A binder must pay for the water it strips from charged groups and backbone, even as it gains from covering nonpolar side chains. The site on proteinase inhibitor I78, from Streptomycetaceae, posed both problems together. It comprised a largely hydrophobic loop, a strand with a tryptophan among basic residues, and a stretch of helix bearing a glutamate.

Target sequence: MAPDSAAPDSPQDDPERDDPERYVGLSSETAEQRAHARGWSTVRVLAPDAIITMEFLSGRLNLAVQDGTVVRCWKG

Starting nanobody (VHH): ELQLVESGGGLVQAGGSLTVSCAASGSTVSDLHMGWSRQAPGKERELVAEISIGGSTNYADTVKGRFTISRDNAKNTLYLQMNSLKPEDTAMYYCAALDFSPRTRTGEIYWGQGTQVTVSG

Every structure and binding outcome described here was computed rather than measured. Each mutant was made from the best design so far, called the template, and compared with it. Numbering runs sequentially along each chain, not by an antibody convention.

## Mutant 1: positions 28, 33 and 109

The first mutant changed Thr28 to Ser and His33 to Gln in the binder's CDR1, and Ile109 to Phe in CDR3. The starting design had no reliable pose from which to read the old contacts.

Predicted affinity increased, and this mutant became the template. Gln33 hydrogen-bonded to the backbone of target Ile52 and lay against Met54, while Phe109 covered target Met54 and Phe56. Ser28 made no lasting contact. An amide suits exposed backbone and an aromatic ring suits nonpolar neighbours, so both plausibly helped, although neither was tested alone.

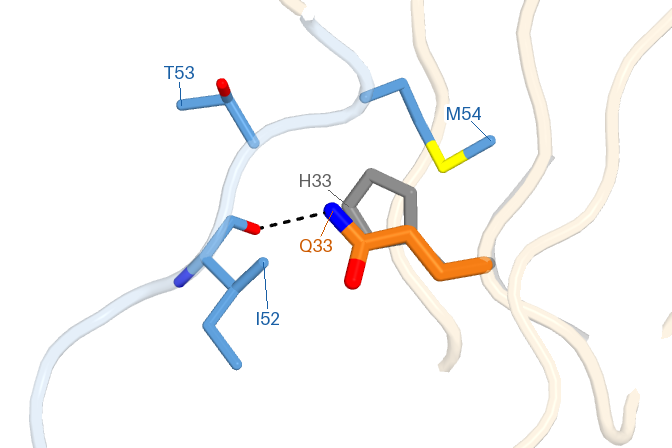
His33 to Gln near target Ile52, Thr53 and Met54, with the old binder laid onto the new pose (old side chain gray, new orange, target blue). Throughout, dashed lines are the polar contacts of just the one model drawn; the discussion ignores those that don't recur across predictions.

## Mutant 2: positions 50 and 109

Glu50 to Thr in CDR2 was paired with Phe109 to Arg. Glu50 had rested against target Thr53 and Met54 and hydrogen-bonded to the Met54 backbone. Phe109 had touched target Met54 and Phe56.

The pair was predicted to destabilize the complex severely, leaving no dependable pose. Threonine may have been too short to reach the backbone, and arginine would have brought a charge to a hydrophobic patch.

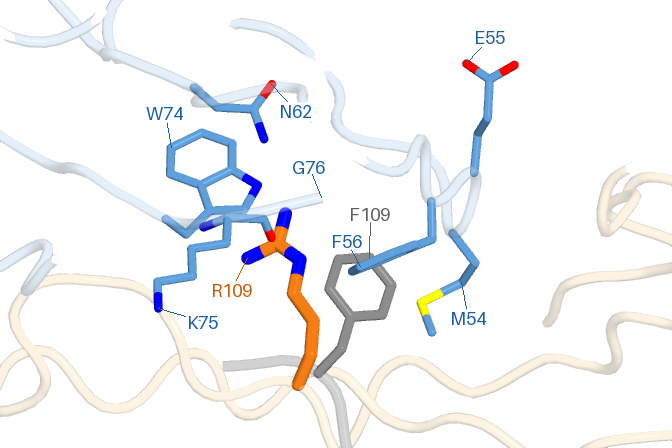
Phe109 to Arg, laid onto the template's pose, near target Met54, Phe56 and Trp74.

## Mutant 3: positions 50, 104 and 105

Here Glu50 to Arg accompanied Thr104 to Val and Arg105 to Lys. Glu50 had held target Thr53 and Met54. In CDR3, Thr104 had touched target Glu21, and Arg105 had met Arg72 while forming a backbone-to-backbone hydrogen bond with Cys73.

Predicted affinity decreased sharply, and the binder could not be placed reliably. Exchanging a hydrogen-bond acceptor at position 50 for a longer, positive donor was a plausible cause, though the two milder substitutions could not be excluded.

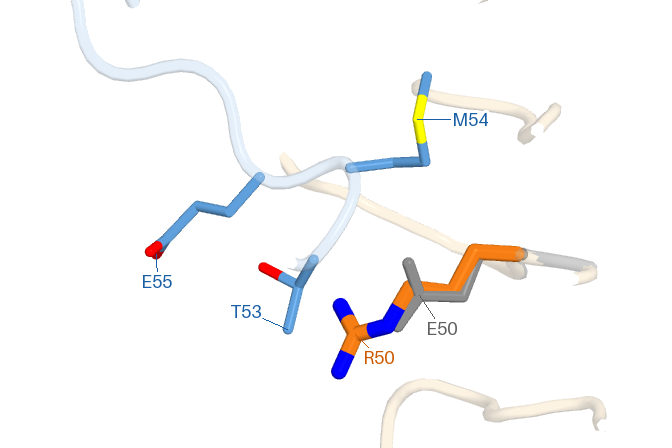
Glu50 to Arg, laid onto the template's pose, beside target Thr53, Met54 and Glu55.

## Mutant 4: position 53

A single substitution, Ile53 to Pro, altered a CDR2 residue with no persistent target contact.

It was predicted to stabilize the complex and was carried forward. Pro53 made no persistent contact either, so the interface did not explain the gain. Proline restricts backbone rotation and may have favored a useful CDR2 conformation.

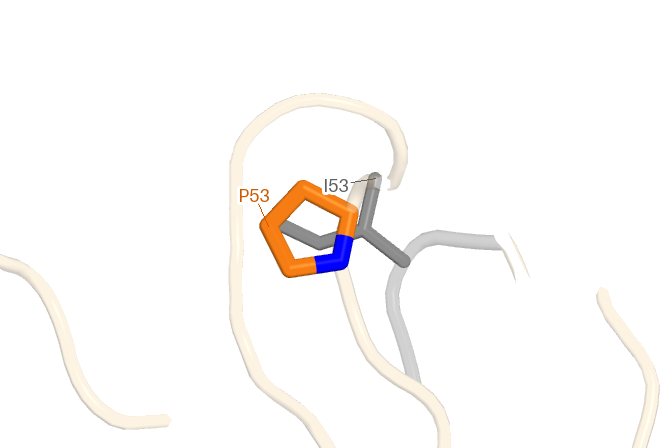
Ile53 to Pro, with no target residue close enough to be drawn.

## Mutant 5: positions 100, 106 and 107

CDR3 received Phe100 to Leu, Thr106 to Gly and Gly107 to Ala. Phe100 had leaned on target Arg72, and Thr106 on Pro20 and Glu21. Gly107 had shared a backbone hydrogen bond with target Cys73.

A large decrease in predicted affinity followed, with no well-defined binding mode. Two side chains had lost packing surface, and the added methyl at 107 may have disturbed the pairing with the target's strand.

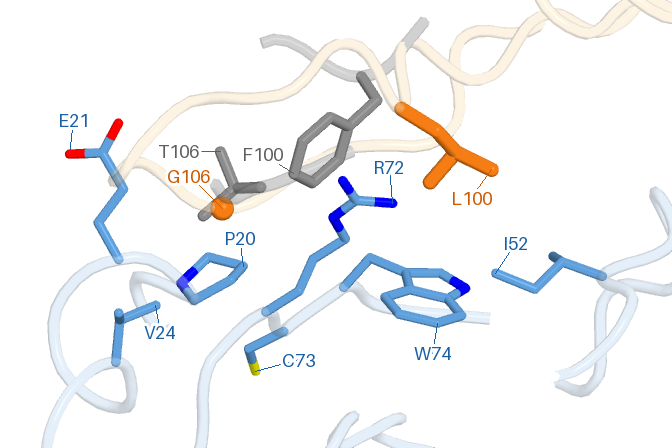
Thr106 to Gly and Phe100 to Leu, with target Pro20, Glu21, Ile52, Arg72 and Trp74.

## Mutant 6: positions 56 and 99

Ser56 to Arg in CDR2 was combined with Asp99 to Met in CDR3. Neither original residue had engaged the target consistently.

The result was an increase in predicted affinity, and both substitutions entered the template. Arg56 only grazed target Ile51 and Ile52, and Met99 found no steady partner. Such slight contact explained little, and either residue may have acted through loop shape or overall charge.

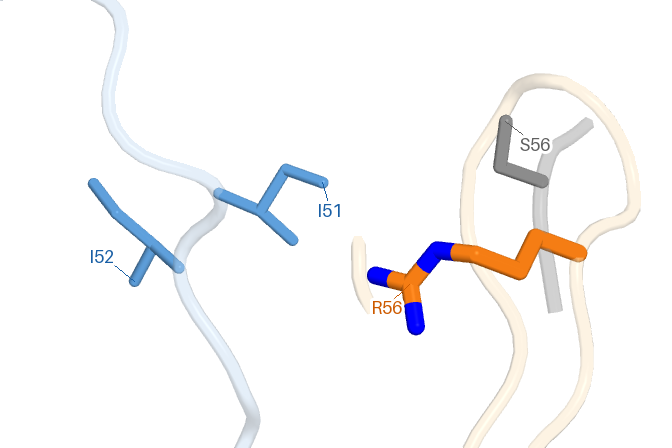
Ser56 to Arg beside target Ile51 and Ile52.

## Mutant 7: positions 28, 53 and 109

Two reversions, Ser28 to Thr and Pro53 to Ile, came with Phe109 to His. Only Phe109 had made steady contacts, with target Met54 and Phe56.

This combination was predicted to destabilize the complex greatly. His109 kept target Phe56 but lost Met54, and binder Trp111 lost its contact with Phe56. New packing of binder Arg56 on Ile51 and binder Leu98 on Trp74 did not compensate. The smaller, more polar ring probably covered the patch less well, and removal of the favorable proline may have added to the loss.

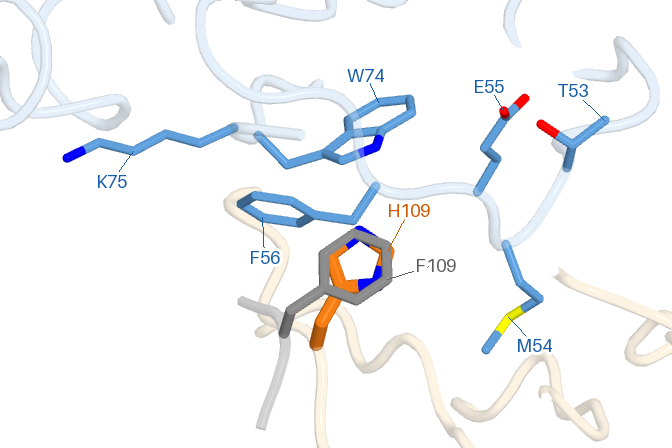
Phe109 to His near target Met54, Phe56 and Trp74.

## Mutant 8: positions 35, 107 and 109

The substitutions were Gly35 to Trp in CDR1, Gly107 to Ile and Phe109 to Leu. On the target, Gly35 had brushed Met54, Gly107 had hydrogen-bonded to Cys73, and Phe109 had covered Met54 and Phe56.

Predicted affinity decreased steeply, and no credible pose remained. Bulky side chains at the two glycine positions may have prevented close approach, while leucine offered less surface than the ring it replaced.

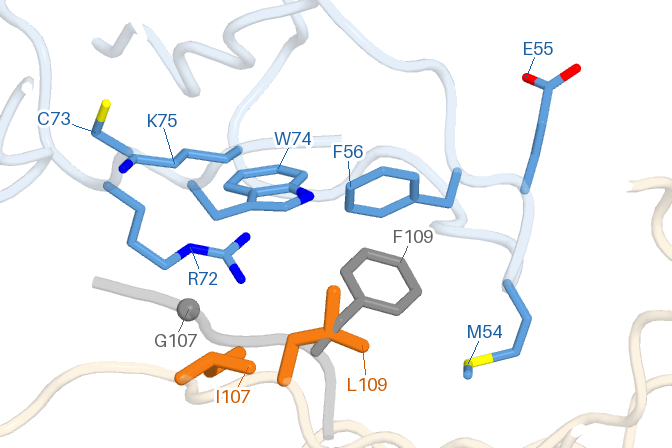
Phe109 to Leu and Gly107 to Ile, laid onto the template's pose, with target Met54, Phe56, Cys73 and Trp74.

## Mutant 9: positions 34 and 100

Met34 to Gly was made together with Phe100 to Ile. Met34 had only skimmed target Met54, whereas Phe100 in this template spanned target Ile52, Arg72 and Trp74.

The complex was predicted to be strongly destabilized. Gly34 still skimmed Met54, and Ile100 retained Arg72 and Trp74 but no longer reached Ile52. The ring may have been needed to bridge the target's loop and strand, and glycine may also have loosened the binder's own fold.

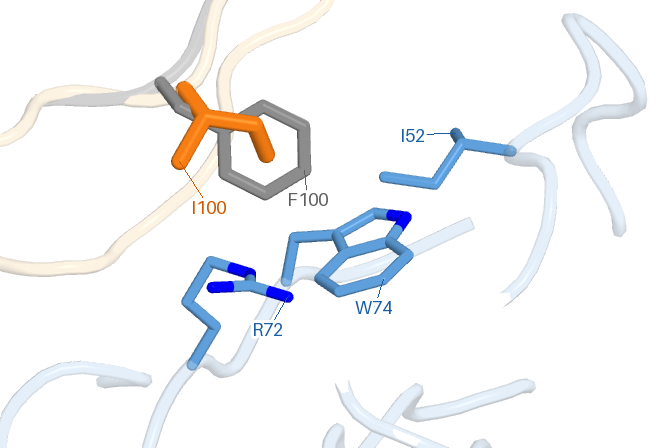
Phe100 to Ile with target Ile52, Arg72 and Trp74.

## Mutant 10: positions 35 and 56

Gly35 to Thr and Arg56 to Val altered two light contacts, the first with target Met54 and the second with Ile51 and Ile52.

Predicted affinity decreased markedly, and the pose became uncertain. Threonine may have crowded the space beside Met54, while valine removed whatever the reach or charge of arginine had contributed.

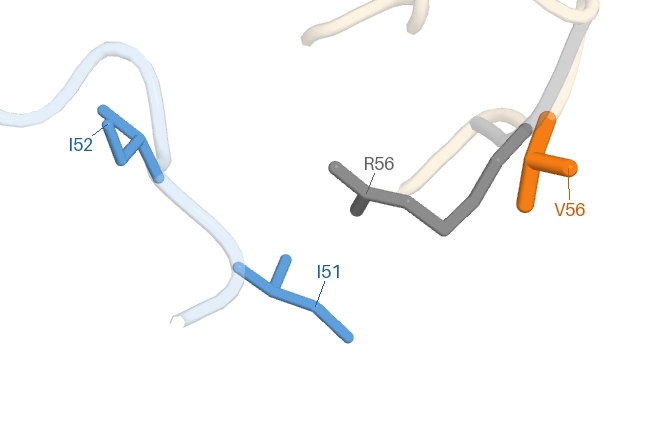
Arg56 to Val, laid onto the template's pose, beside target Ile51 and Ile52.

## Mutant 11: positions 35, 98 and 105

This mutant carried Gly35 to Arg, Leu98 to Asp and Arg105 to Gly. Gly35 had bordered target Met54, and Leu98 had pressed against it. Arg105 had touched target Val24 and Arg72 and paired with the Cys73 backbone.

Together they were predicted to destabilize the complex severely, and no settled arrangement emerged. Charges around Met54 would be costly to bury, and glycine may have made the strand-pairing segment too flexible.

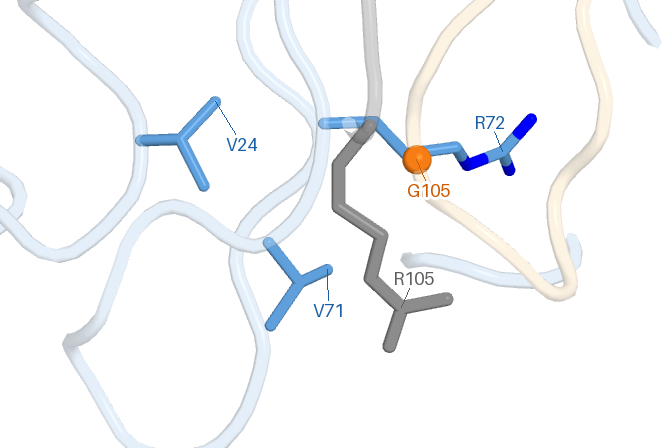
Arg105 to Gly, laid onto the template's pose, with target Val24, Val71 and Arg72.

## Mutant 12: positions 56 and 97

Arg56 to Phe and Ala97 to Trp gave the binder two more aromatic side chains. Arg56 had lightly touched target Ile51 and Ile52, and Ala97 had just reached Met54.

There was a large decrease in predicted affinity, with no trustworthy pose. Added hydrophobic surface helps only where it fits, and tryptophan probably exceeded the room available at position 97.

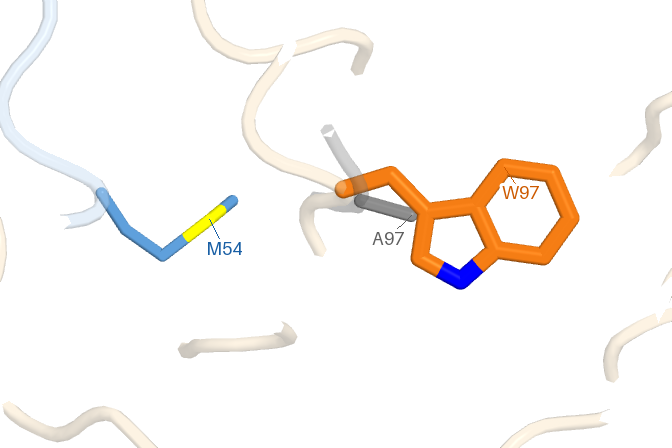
Ala97 to Trp, laid onto the template's pose, beside target Met54.

## Mutant 13: positions 50, 96 and 106

Glu50 to Asn was joined by Ala96 to Tyr and Thr106 to Ile. Glu50 had engaged target Thr53 and Met54, Ala96 had grazed Met54, and Thr106 had rested on Pro20 and Glu21.

Predicted affinity decreased greatly, and the binder lacked a clear placement. A shorter polar group at 50, crowding at 96 and loss of the hydroxyl at 106 were all possible causes.

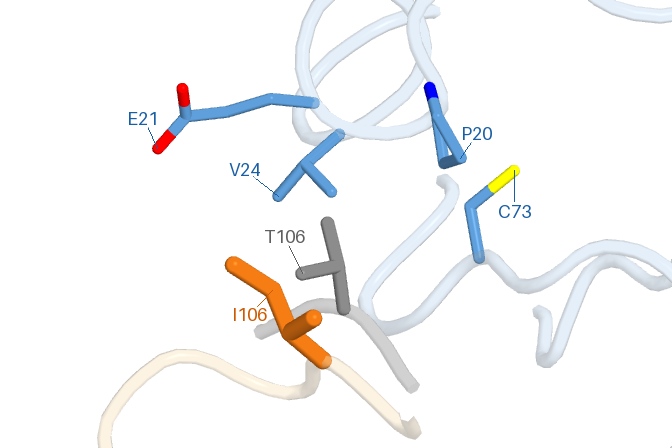
Thr106 to Ile, laid onto the template's pose, with target Pro20, Glu21, Val24 and Cys73.

## Mutant 14: positions 50 and 107

Glu50 to Leu and Gly107 to Asp replaced two residues that had hydrogen-bonded to the target's backbone, at Met54 and Cys73 respectively.

The substitutions were predicted to destabilize the complex strongly, and the pose was unresolved. A leucine side chain cannot form a hydrogen bond, and aspartate may have fitted poorly where the two backbones met.

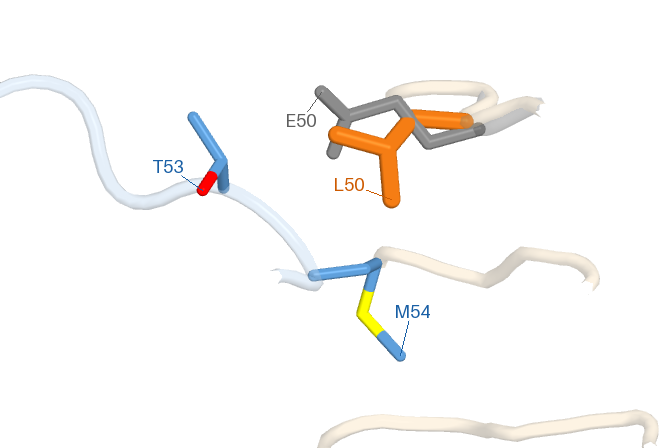
Glu50 to Leu, laid onto the template's pose, beside target Thr53 and Met54.

## Mutant 15: positions 100 and 105

Phe100 to Met was paired with Arg105 to Thr. The ring had contacted target Ile52, Arg72 and Trp74, and the arginine Val24, Arg72 and the Cys73 backbone.

A sharp decrease in predicted affinity resulted. Met100 lost target Ile52, Thr105 lost Arg72, and binder Thr104 lost Glu21. The hydrogen bond to Cys73 survived, which suggested that backbone pairing needed the support of side-chain packing.

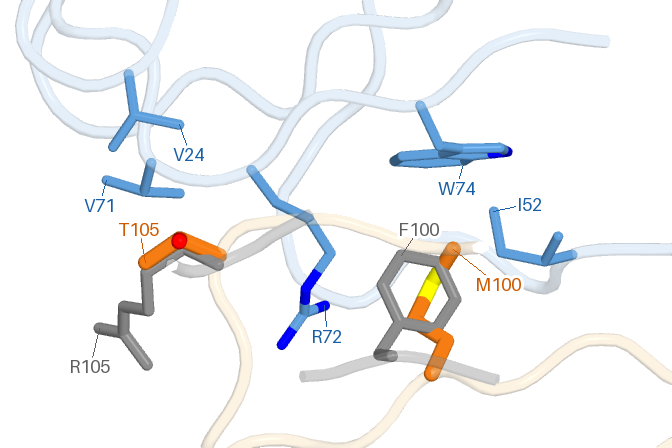
Arg105 to Thr and Phe100 to Met, with target Val24, Ile52, Arg72 and Trp74.

## Mutant 16: positions 50, 104 and 105

Glu50 to Gln came with Thr104 to Tyr and Arg105 to Ser. On the target, Glu50 had held Thr53 and Met54, Thr104 had touched Glu21, and Arg105 had met Val24, Arg72 and Cys73.

The set was predicted to destabilize the complex greatly. Yet all those contacts persisted, Gln50 added a hydrogen bond to the target's Ile52 backbone, and binder Leu98 reached Trp74. The contacts did not explain the loss, although the removal of two charges may have mattered.

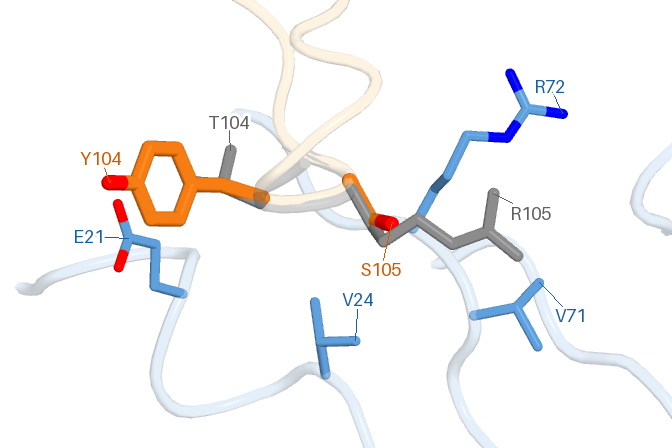
Arg105 to Ser and Thr104 to Tyr, with target Glu21, Val24, Val71 and Arg72.

## What the predictions favored

The best design was mutant 6, whose predicted affinity was far above that of the starting nanobody. It carried Thr28 to Ser, His33 to Gln, Ile53 to Pro, Ser56 to Arg, Asp99 to Met and Ile109 to Phe.

Final sequence: ELQLVESGGGLVQAGGSLTVSCAASGSSVSDLQMGWSRQAPGKERELVAEISPGGRTNYADTVKGRFTISRDNAKNTLYLQMNSLKPEDTAMYYCAALMFSPRTRTGEFYWGQGTQVTVSG

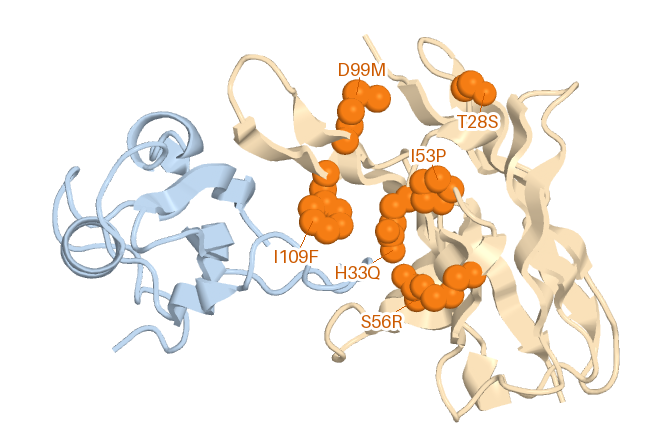
The whole final complex, with the target pale blue, the binder pale orange and side chains that differ from the start as orange spheres.

The confidently modelled interface centred on target Met54, which was surrounded by binder Gln33, Leu47, Glu50, Leu98 and Phe109. Here the predictions favored nonpolar cover combined with polar groups able to reach the loop's backbone, namely glutamine at 33 and glutamate at 50. Phenylalanine at 109 also joined framework Trp111 against target Phe56.

Along the target's strand, they favored phenylalanine at binder position 100, linking Arg72 and Trp74 to Ile52. They also favored arginine at 105 and glycine at 107, both paired with the Cys73 backbone, and threonines at 104 and 106 against the helix. Away from direct contact, proline at 53 helped, as did the peripheral pair Arg56 and Met99.

The predictions argued against bulk at binder positions 35, 96, 97 and 107, new charges around target Met54, and replacement of binder Glu50, Phe100, Arg105 or Phe109. Because these warnings all came from combined substitutions, they were firmest where several different replacements accompanied a loss in predicted affinity.